# Substitutions in a nanobody designed against phosphoribosylpyrophosphate synthetase

The target is a bacterial phosphoribosylpyrophosphate synthetase.

Target sequence: MILSQSNTLTEDIAAARVAGFTSDFMYRDGRLLCRTNDRWYQIKDLTLIEYCRHEGMNDPSDSSILFLIETNDSIKGCLTSAYGKDADTDLIDFVMSLEKKEK

Starting nanobody, numbered sequentially along the chain: QLQLVESGGGLVQAGGSLRLSCTASGSVLVGGWFRQGPGKEREFVAYIWFSSGSTYYADSVKGRFTISRDNAKNTLYLQMNSLKSEDTAVYYCAAVPLYGGTDLVWGKGTRVTVSS

Predicted structure:
């Protein structure tokens, strides 16, 4: 496991990057954009590697979730989303529908 | 601007050992090693948290390689034992600075060749 709830979001992003998840993804309308290479990926192109929730520093209801994702062309990257009261439910549902790496 | 300098690469016989070093120009939050073999994509090897010393290893090197660090010298190490021909690669040091965000900084690499 690369990610830990014992880490801050910033610490987990650092760990992910040093583990090779160096790209940044952005969700839009049922697809992910890799902001590093400007390519779009659909559900069939993506695998969910890990995810972890992080609570907000000042207010636990201001939490976020970090996803580690790999593409079928071997791009590894991070996607973050608000979780809790400001959750992006479309994004979260999209990512939770991906093929998952077997434990 | 954090800078990383690797050293310790070379030629070694299969079954042998080699120790790589990577010296950072400043404080490190988390540092690690990657490698790129001939005709292969760069792959993760190991990382270490400089504060706690907690480590993580790729399955392919677990039990053979040991990552460590020296906070006072801003240096991380990779002890490679029981080397195999498939360990032949350019080894890259990478780190996230203690301060200044989460951007990963890369060294220029050091070549390790394992002969049979």
């Amino acid at each position: 496991m690369i990610l830990s709830q014992s880490n801050t979001l910033t610490e987990d992003i650092a760990a992910a990057r040093v583990a090779g998840f160096t790209s940044d993804f952005m969700y839009r309308d049922g697809r992910l954009l890799c902001r590093t290479n400007d390519r779009w990926y659909q559900i069939k192109d993506l695998t969910l590697i890990e995810y972890c929730r992080h609570e907000g520093m000042n207010d636990p209801s201001d939490s976020s979730i970090l996803f580690l994702i790999e593409t079928n062309d071997s791009i590894k990257g991070c996607l973050t989303s608000a979780y809790g009261k400001d959750a992006d439910t479309d994004l979260i549902d999209f990512v939770m529908s991906l093929e998952k790496k077997e434990k | 601007q954090l800078q990383l300098v690797e050293s310790g690469g070379g030629l070694v016989q299969a079954g042998g050992s080699l120790r790589l070093s990577c010296t950072a120009s400043g404080s490190v939050l988390v540092g690690g090693w990657f490698r790129q073999g001939p005709g292969k994509e760069r792959e993760f090897v190991a990382y270490i948290w400089f504060s706690s010393g907690s480590t993580y290893y790729a399955d392919s090197v677990k039990g053979r390689f040991t990552i460590s660090r020296d906070n006072a010298k801003n240096t991380l190490y990779l002890q490679m034992n029981s080397l195999k021909s498939e360990d032949t690669a350019v080894y890259y040091c990478a780190a996230v600075p203690l301060y200044g965000g989460t951007d990963l900084v890369w060294g220029k690499g050091t070549r390790v060749t394992v002969s049979s």

All structures and binding changes described here come from a computational model, and none is measured.

## 1. W49K

Nanobody W49, which rests against target E11 and A15, is replaced by lysine. The substitution is predicted to weaken binding, so the starting design remains the current lead. The mutant cannot be placed reliably on the target. Lysine could complement the charge of E11, but this apparently does not repay the loss of the broad indole surface.

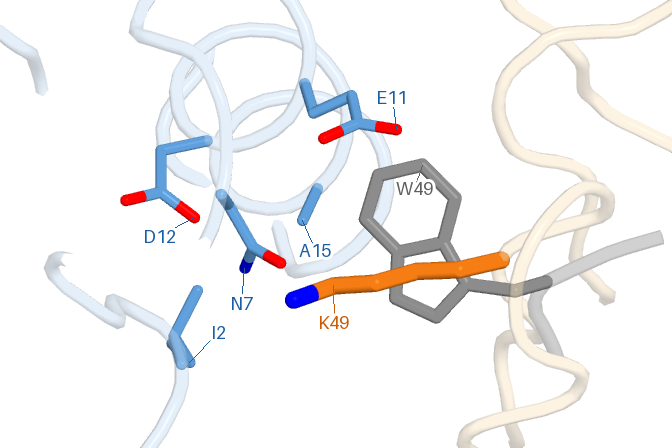
W49K near target I2, N7, E11, D12 and A15, with the old side chain gray, the new one orange and target residues blue. Dashes in these pictures mark polar contacts in a single prediction; a bond that most other predictions lack is treated as absent in the text.

## 2. W49D

Aspartate replaces the same tryptophan beside target E11 and A15. This mutant is predicted to bind far less strongly than the current lead. No dependable pose emerges, but a short, acidic side chain would plausibly both give up packing and repel E11.

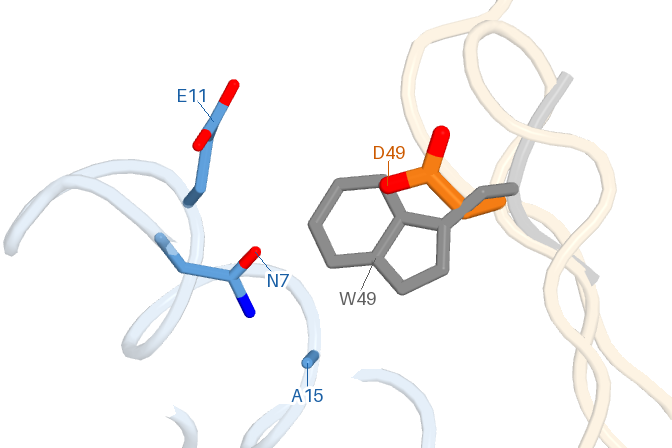
W49D overlaid on the earlier design's pose, with target N7, E11 and A15.

## 3. L104A

Nanobody L104, in contact with target R17 and V18, is shortened to alanine. The computed effect is strongly unfavorable. The binding geometry is uncertain, although a methyl group probably cannot cover the nonpolar surface that leucine reaches.

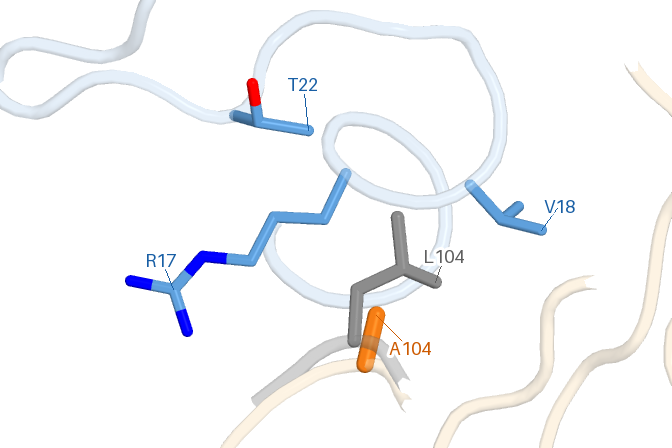
L104A overlaid on the earlier design's pose, with target R17, V18 and T22.

## 4. W49R

Arginine takes the place of nanobody W49, which lies against target E11 and A15. The substitution is predicted to strengthen binding greatly, and the mutant becomes the current lead.

R49 retains packing against target E11, forms salt bridges with E11 and D12, and hydrogen-bonds to the backbone of I2. Elsewhere, nanobody L29 gains contact with target E11 and A14, and nanobody V30 with A15, while nanobody Y56 loses contact with M1. Because lysine is unfavorable here, positive charge alone is an unlikely explanation. The longer reach and flat guanidinium group of arginine probably let it engage the acids and the backbone together.

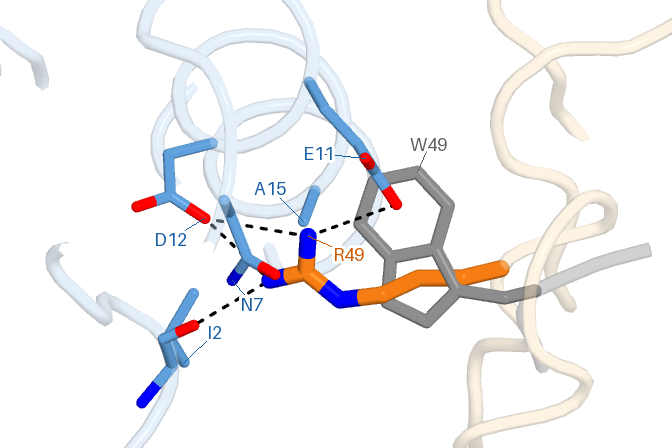
W49R with target I2, N7, E11, D12 and A15.

## 5. R49T

The newly introduced R49, linked to target I2, E11 and D12, is changed to threonine. In the model, this mutant binds much more weakly than the current lead.

T49 only grazes target N7 and E11. Nanobody Y47 gains a hydrogen bond to the target I2 backbone and Y56 regains M1, but Y47 loses A19, T102 loses I13, and D103 loses its salt bridge to R17. Threonine seems too short to replace the arginine network, and it lacks the complementary charge.

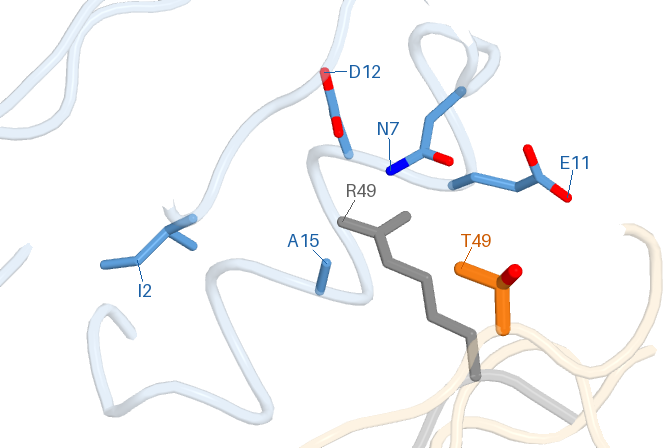
R49T with target I2, N7, E11, D12 and A15.

## 6. L29M

Nanobody L29, which touches target E11 and A14, becomes methionine. The predicted effect is favorable, and L29M joins W49R in the current lead. M29 keeps these contacts and also reaches target T10. Its longer, unbranched side chain probably follows the helix surface more closely.

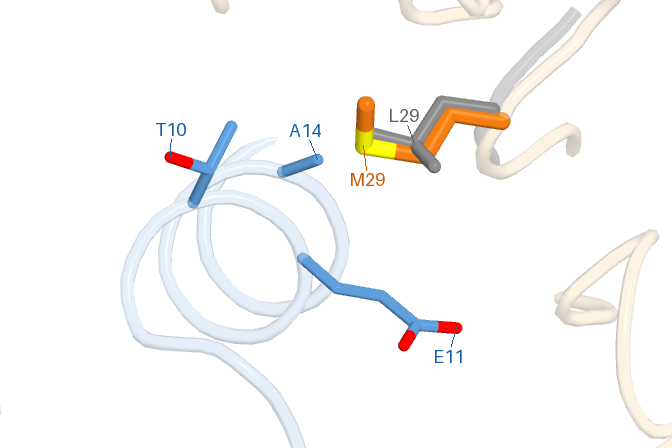
L29M with target T10, E11 and A14.

## 7. V28I

Nanobody V28, which has no persistent contact with the target, is replaced by isoleucine. The substitution is expected to leave binding essentially unchanged and is not carried forward. I28 likewise makes no stable contact, so its extra carbon presumably adds nothing to the interface.

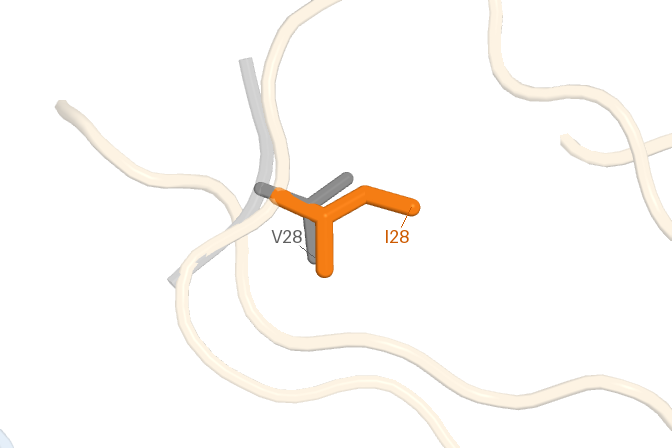
V28I, with no target residue close enough to be drawn.

## 8. D103S

Serine replaces nanobody D103, the salt-bridge partner of target R17. The mutant is predicted to bind about as strongly as the current lead, which keeps D103. S103 merely brushes R17. The salt bridge appears dispensable, perhaps because nanobody T102 also holds R17 through hydrogen bonds.

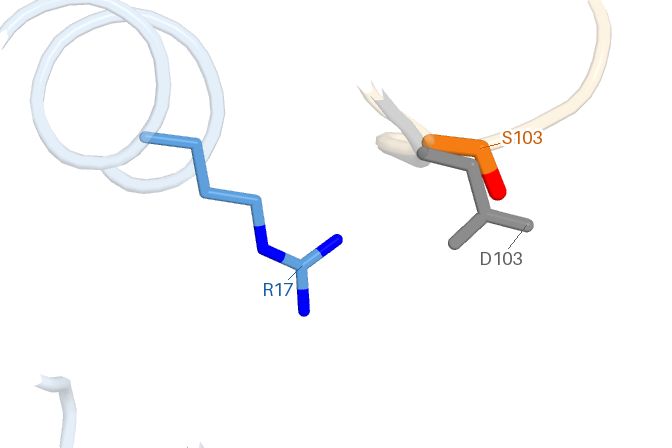
D103S with target R17.

## 9. M29E

Nanobody M29, lying along target T10, E11 and A14, is changed to glutamate. The modelled effect on binding is highly unfavorable. The complex is too uncertain for contacts to be assigned. A likely cause is the exchange of a nonpolar packing group for a negative charge next to E11.

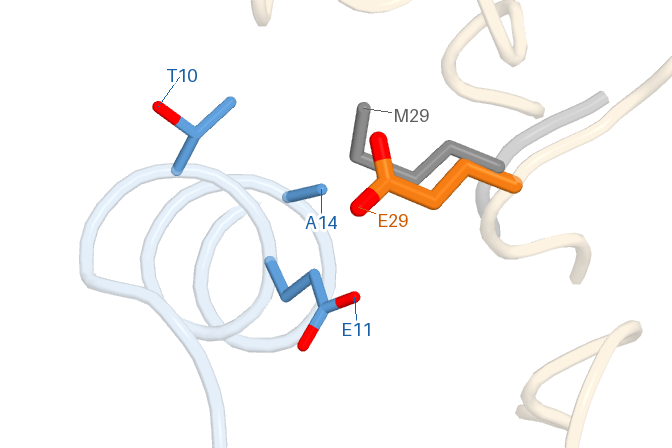
M29E with target T10, E11 and A14.

## 10. L104I

Nanobody L104, which contacts target V18 in the current lead, becomes isoleucine. The substitution is predicted to make little difference, and leucine is retained. I104 also sits against V18, suggesting that nonpolar bulk matters more here than the position of the branch.

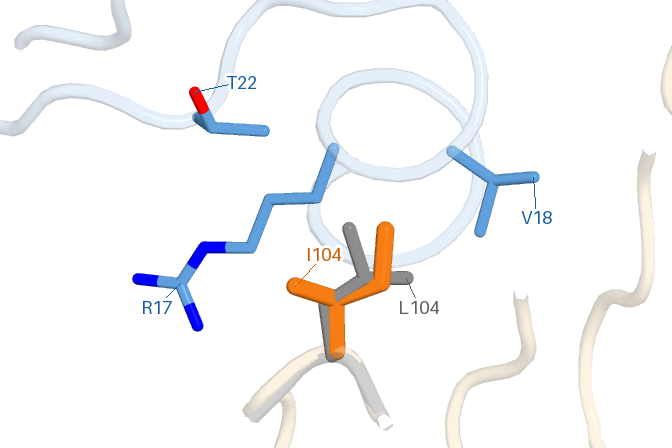
L104I with target R17, V18 and T22.

## 11. Y47V

Valine replaces nanobody Y47, which spans target I2, A15, V18 and A19. This mutant is computed to bind less strongly than the current lead. V47 reaches only V18, and nanobody M29 loses contact with target A14. The short side chain probably leaves too much of the helix face uncovered.

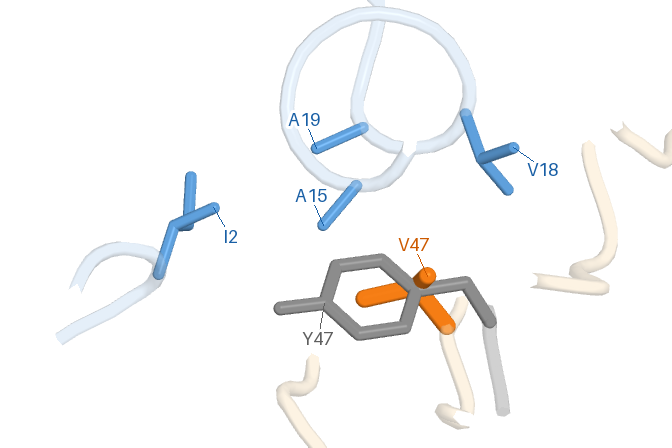
Y47V with target I2, A15, V18 and A19.

## 12. Y47W

The same tyrosine, set against target I2, A15, V18 and A19, is enlarged to tryptophan. The prediction is strongly unfavorable.

W47 keeps the partners of the tyrosine, but other contacts change. Nanobody R49 loses its packing and salt bridge with target E11, hydrogen-bonding instead to that residue's backbone, and nanobody S51 loses its hydrogen bond to E11. The larger ring may therefore act indirectly, by disturbing the neighboring polar network.

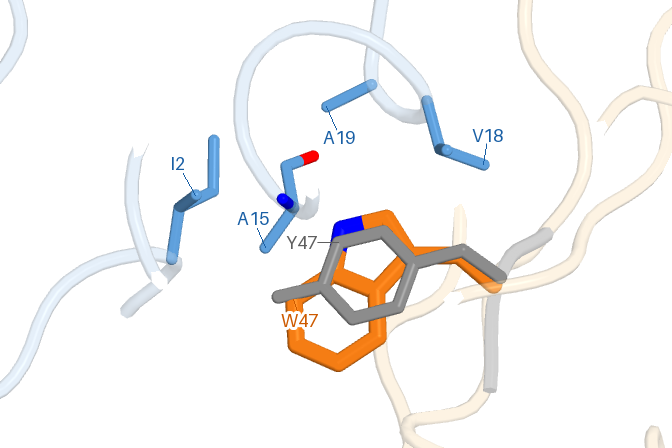
Y47W with target I2, A15, V18 and A19.

## 13. Y56W

Nanobody Y56, which lies against target loop residues M1 and I2 in the current lead, becomes tryptophan. The substitution is expected to weaken binding. W56 touches the same residues, so the contacts do not explain the decline.

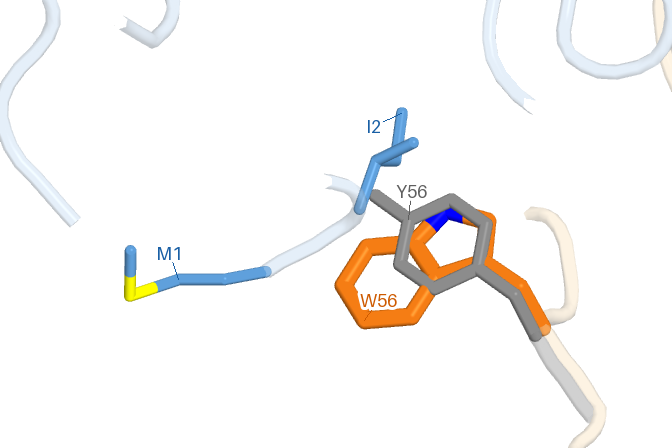
Y56W with target M1 and I2.

## 14. A94M

Methionine replaces nanobody A94, which makes only marginal contact with target V18. The mutant is predicted to bind far more weakly than the current lead. M94 now packs against V18, while nanobody F34 loses V18 and gains target A19. The added bulk probably displaces the phenylalanine from a more useful contact.

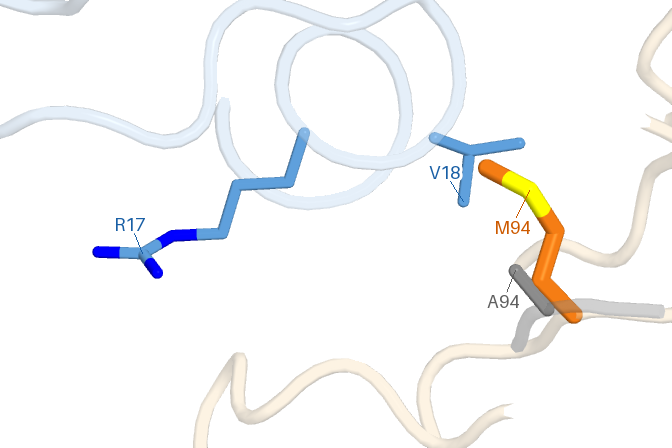
A94M with target R17 and V18.

## 15. V30W

Nanobody V30, seated against target A14, A15 and V18, is changed to tryptophan. The computed effect is very unfavorable. No reliable binding arrangement is obtained. The small alanines likely allow the helix to approach closely, leaving room for valine but not for an indole ring.

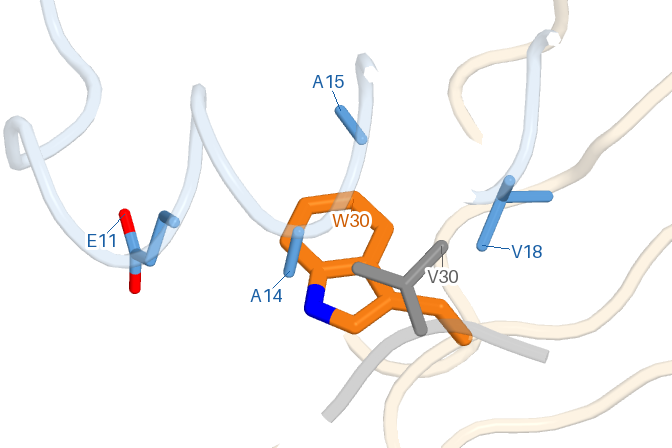
V30W with target E11, A14, A15 and V18.

## 16. Y47L

Leucine takes the place of nanobody Y47 opposite target I2, A15, V18 and A19. The substitution is predicted to leave binding about the same, and the current lead keeps tyrosine. L47 contacts V18 and A19 but not I2 or A15. Comparison with valine, which also loses A19, suggests that covering V18 and A19 matters more than having an aromatic ring.

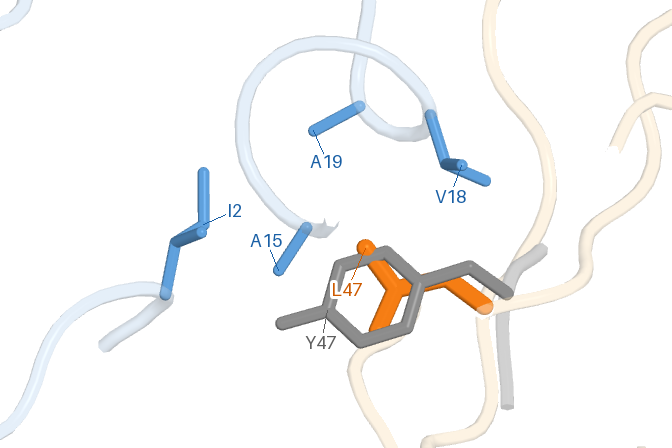
Y47L with target I2, A15, V18 and A19.

## 17. Y47D

Nanobody Y47, which covers target I2, A15, V18 and A19, becomes aspartate. Modelled binding is much weaker for this mutant than for the current lead. Its position on the target is unresolved. A carboxylate facing this nonpolar patch would probably shed water without finding a compensating partner.

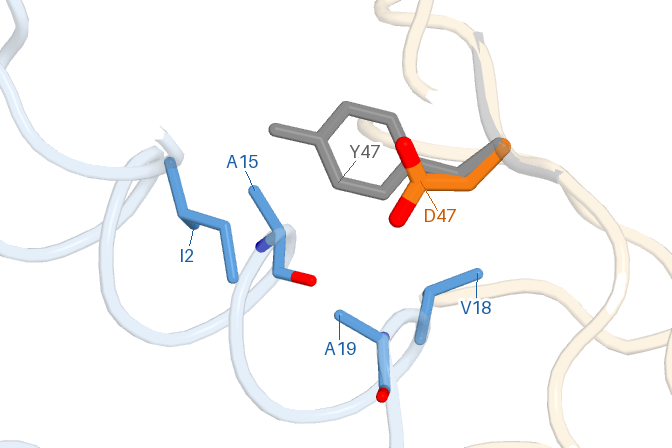
Y47D overlaid on the earlier design's pose, with target I2, A15, V18 and A19.

## 18. R49E

Glutamate replaces nanobody R49, which pairs with target E11 and D12 and hydrogen-bonds to the I2 backbone. The predicted effect is highly unfavorable. New contacts cannot be assigned with confidence, but reversing the charge presumably turns attraction to the acids into repulsion, consistent with W49D.

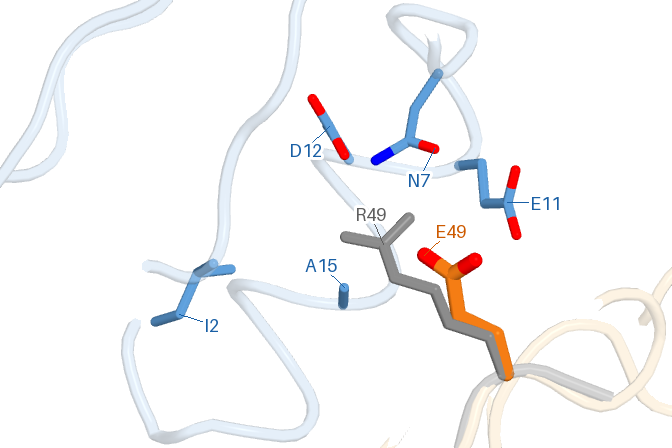
R49E overlaid on the earlier design's pose, with target I2, N7, E11, D12 and A15.

## 19. L104D

Nanobody L104, resting on target V18, is changed to aspartate. The substitution is predicted to weaken binding greatly. The mutant has no well-defined pose. Together with the alanine and isoleucine results, this suggests that the position needs a sizeable hydrophobic side chain, despite the positive charge of nearby target R17.

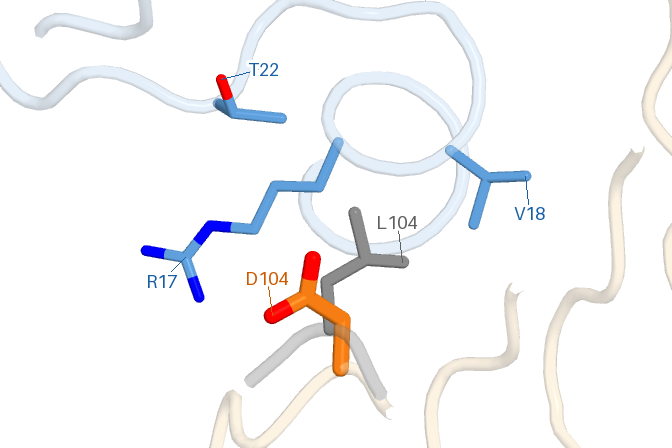
L104D overlaid on the earlier design's pose, with target R17, V18 and T22.

## Final design and target preferences

The best design overall is L29M+W49R. It is predicted to bind far more strongly than the starting nanobody, and its interface is modelled with moderate confidence.

Final sequence: QLQLVESGGGLVQAGGSLRLSCTASGSVMVGGWFRQGPGKEREFVAYIRFSSGSTYYADSVKGRFTISRDNAKNTLYLQMNSLKSEDTAVYYCAAVPLYGGTDLVWGKGTRVTVSS

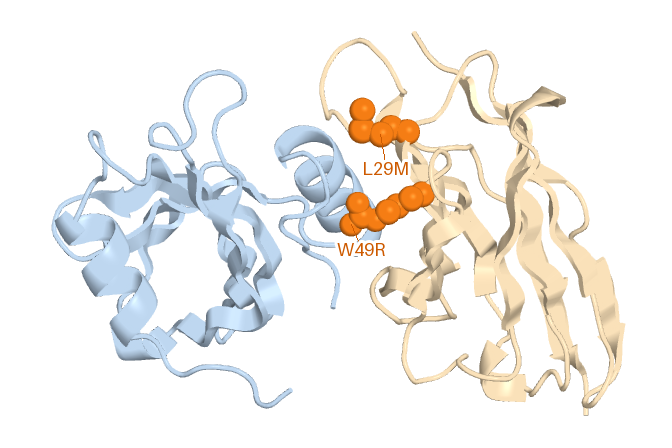
The final complex, with the target pale blue, the nanobody pale orange and the side chains changed by L29M+W49R as orange spheres.

The predictions favor a binder that combines polar recognition of target E11 and D12 with close nonpolar packing along the same helix. Arginine at nanobody position 49 gives the largest gain, engaging these acids and the target I2 backbone, with nanobody S51 also bonding to E11. Tryptophan, lysine and threonine do not match it.

Along the helix, the preferred nanobody side chains are methionine at 29, a compact valine at 30, tyrosine or leucine at 47, and leucine or isoleucine at 104. A small residue at 94 appears to leave F34 free to meet target V18, and tyrosine is favored over tryptophan at 56. Nanobody F34, F44, S51, V96 and T102 also contact the target, but their requirements are untested. V28I and D103S are tolerated without predicted benefit.

The predictions argue against acidic residues at nanobody positions 29, 47, 49 and 104, against small side chains at 47 and 104, and against added bulk at 30, 47 and 94.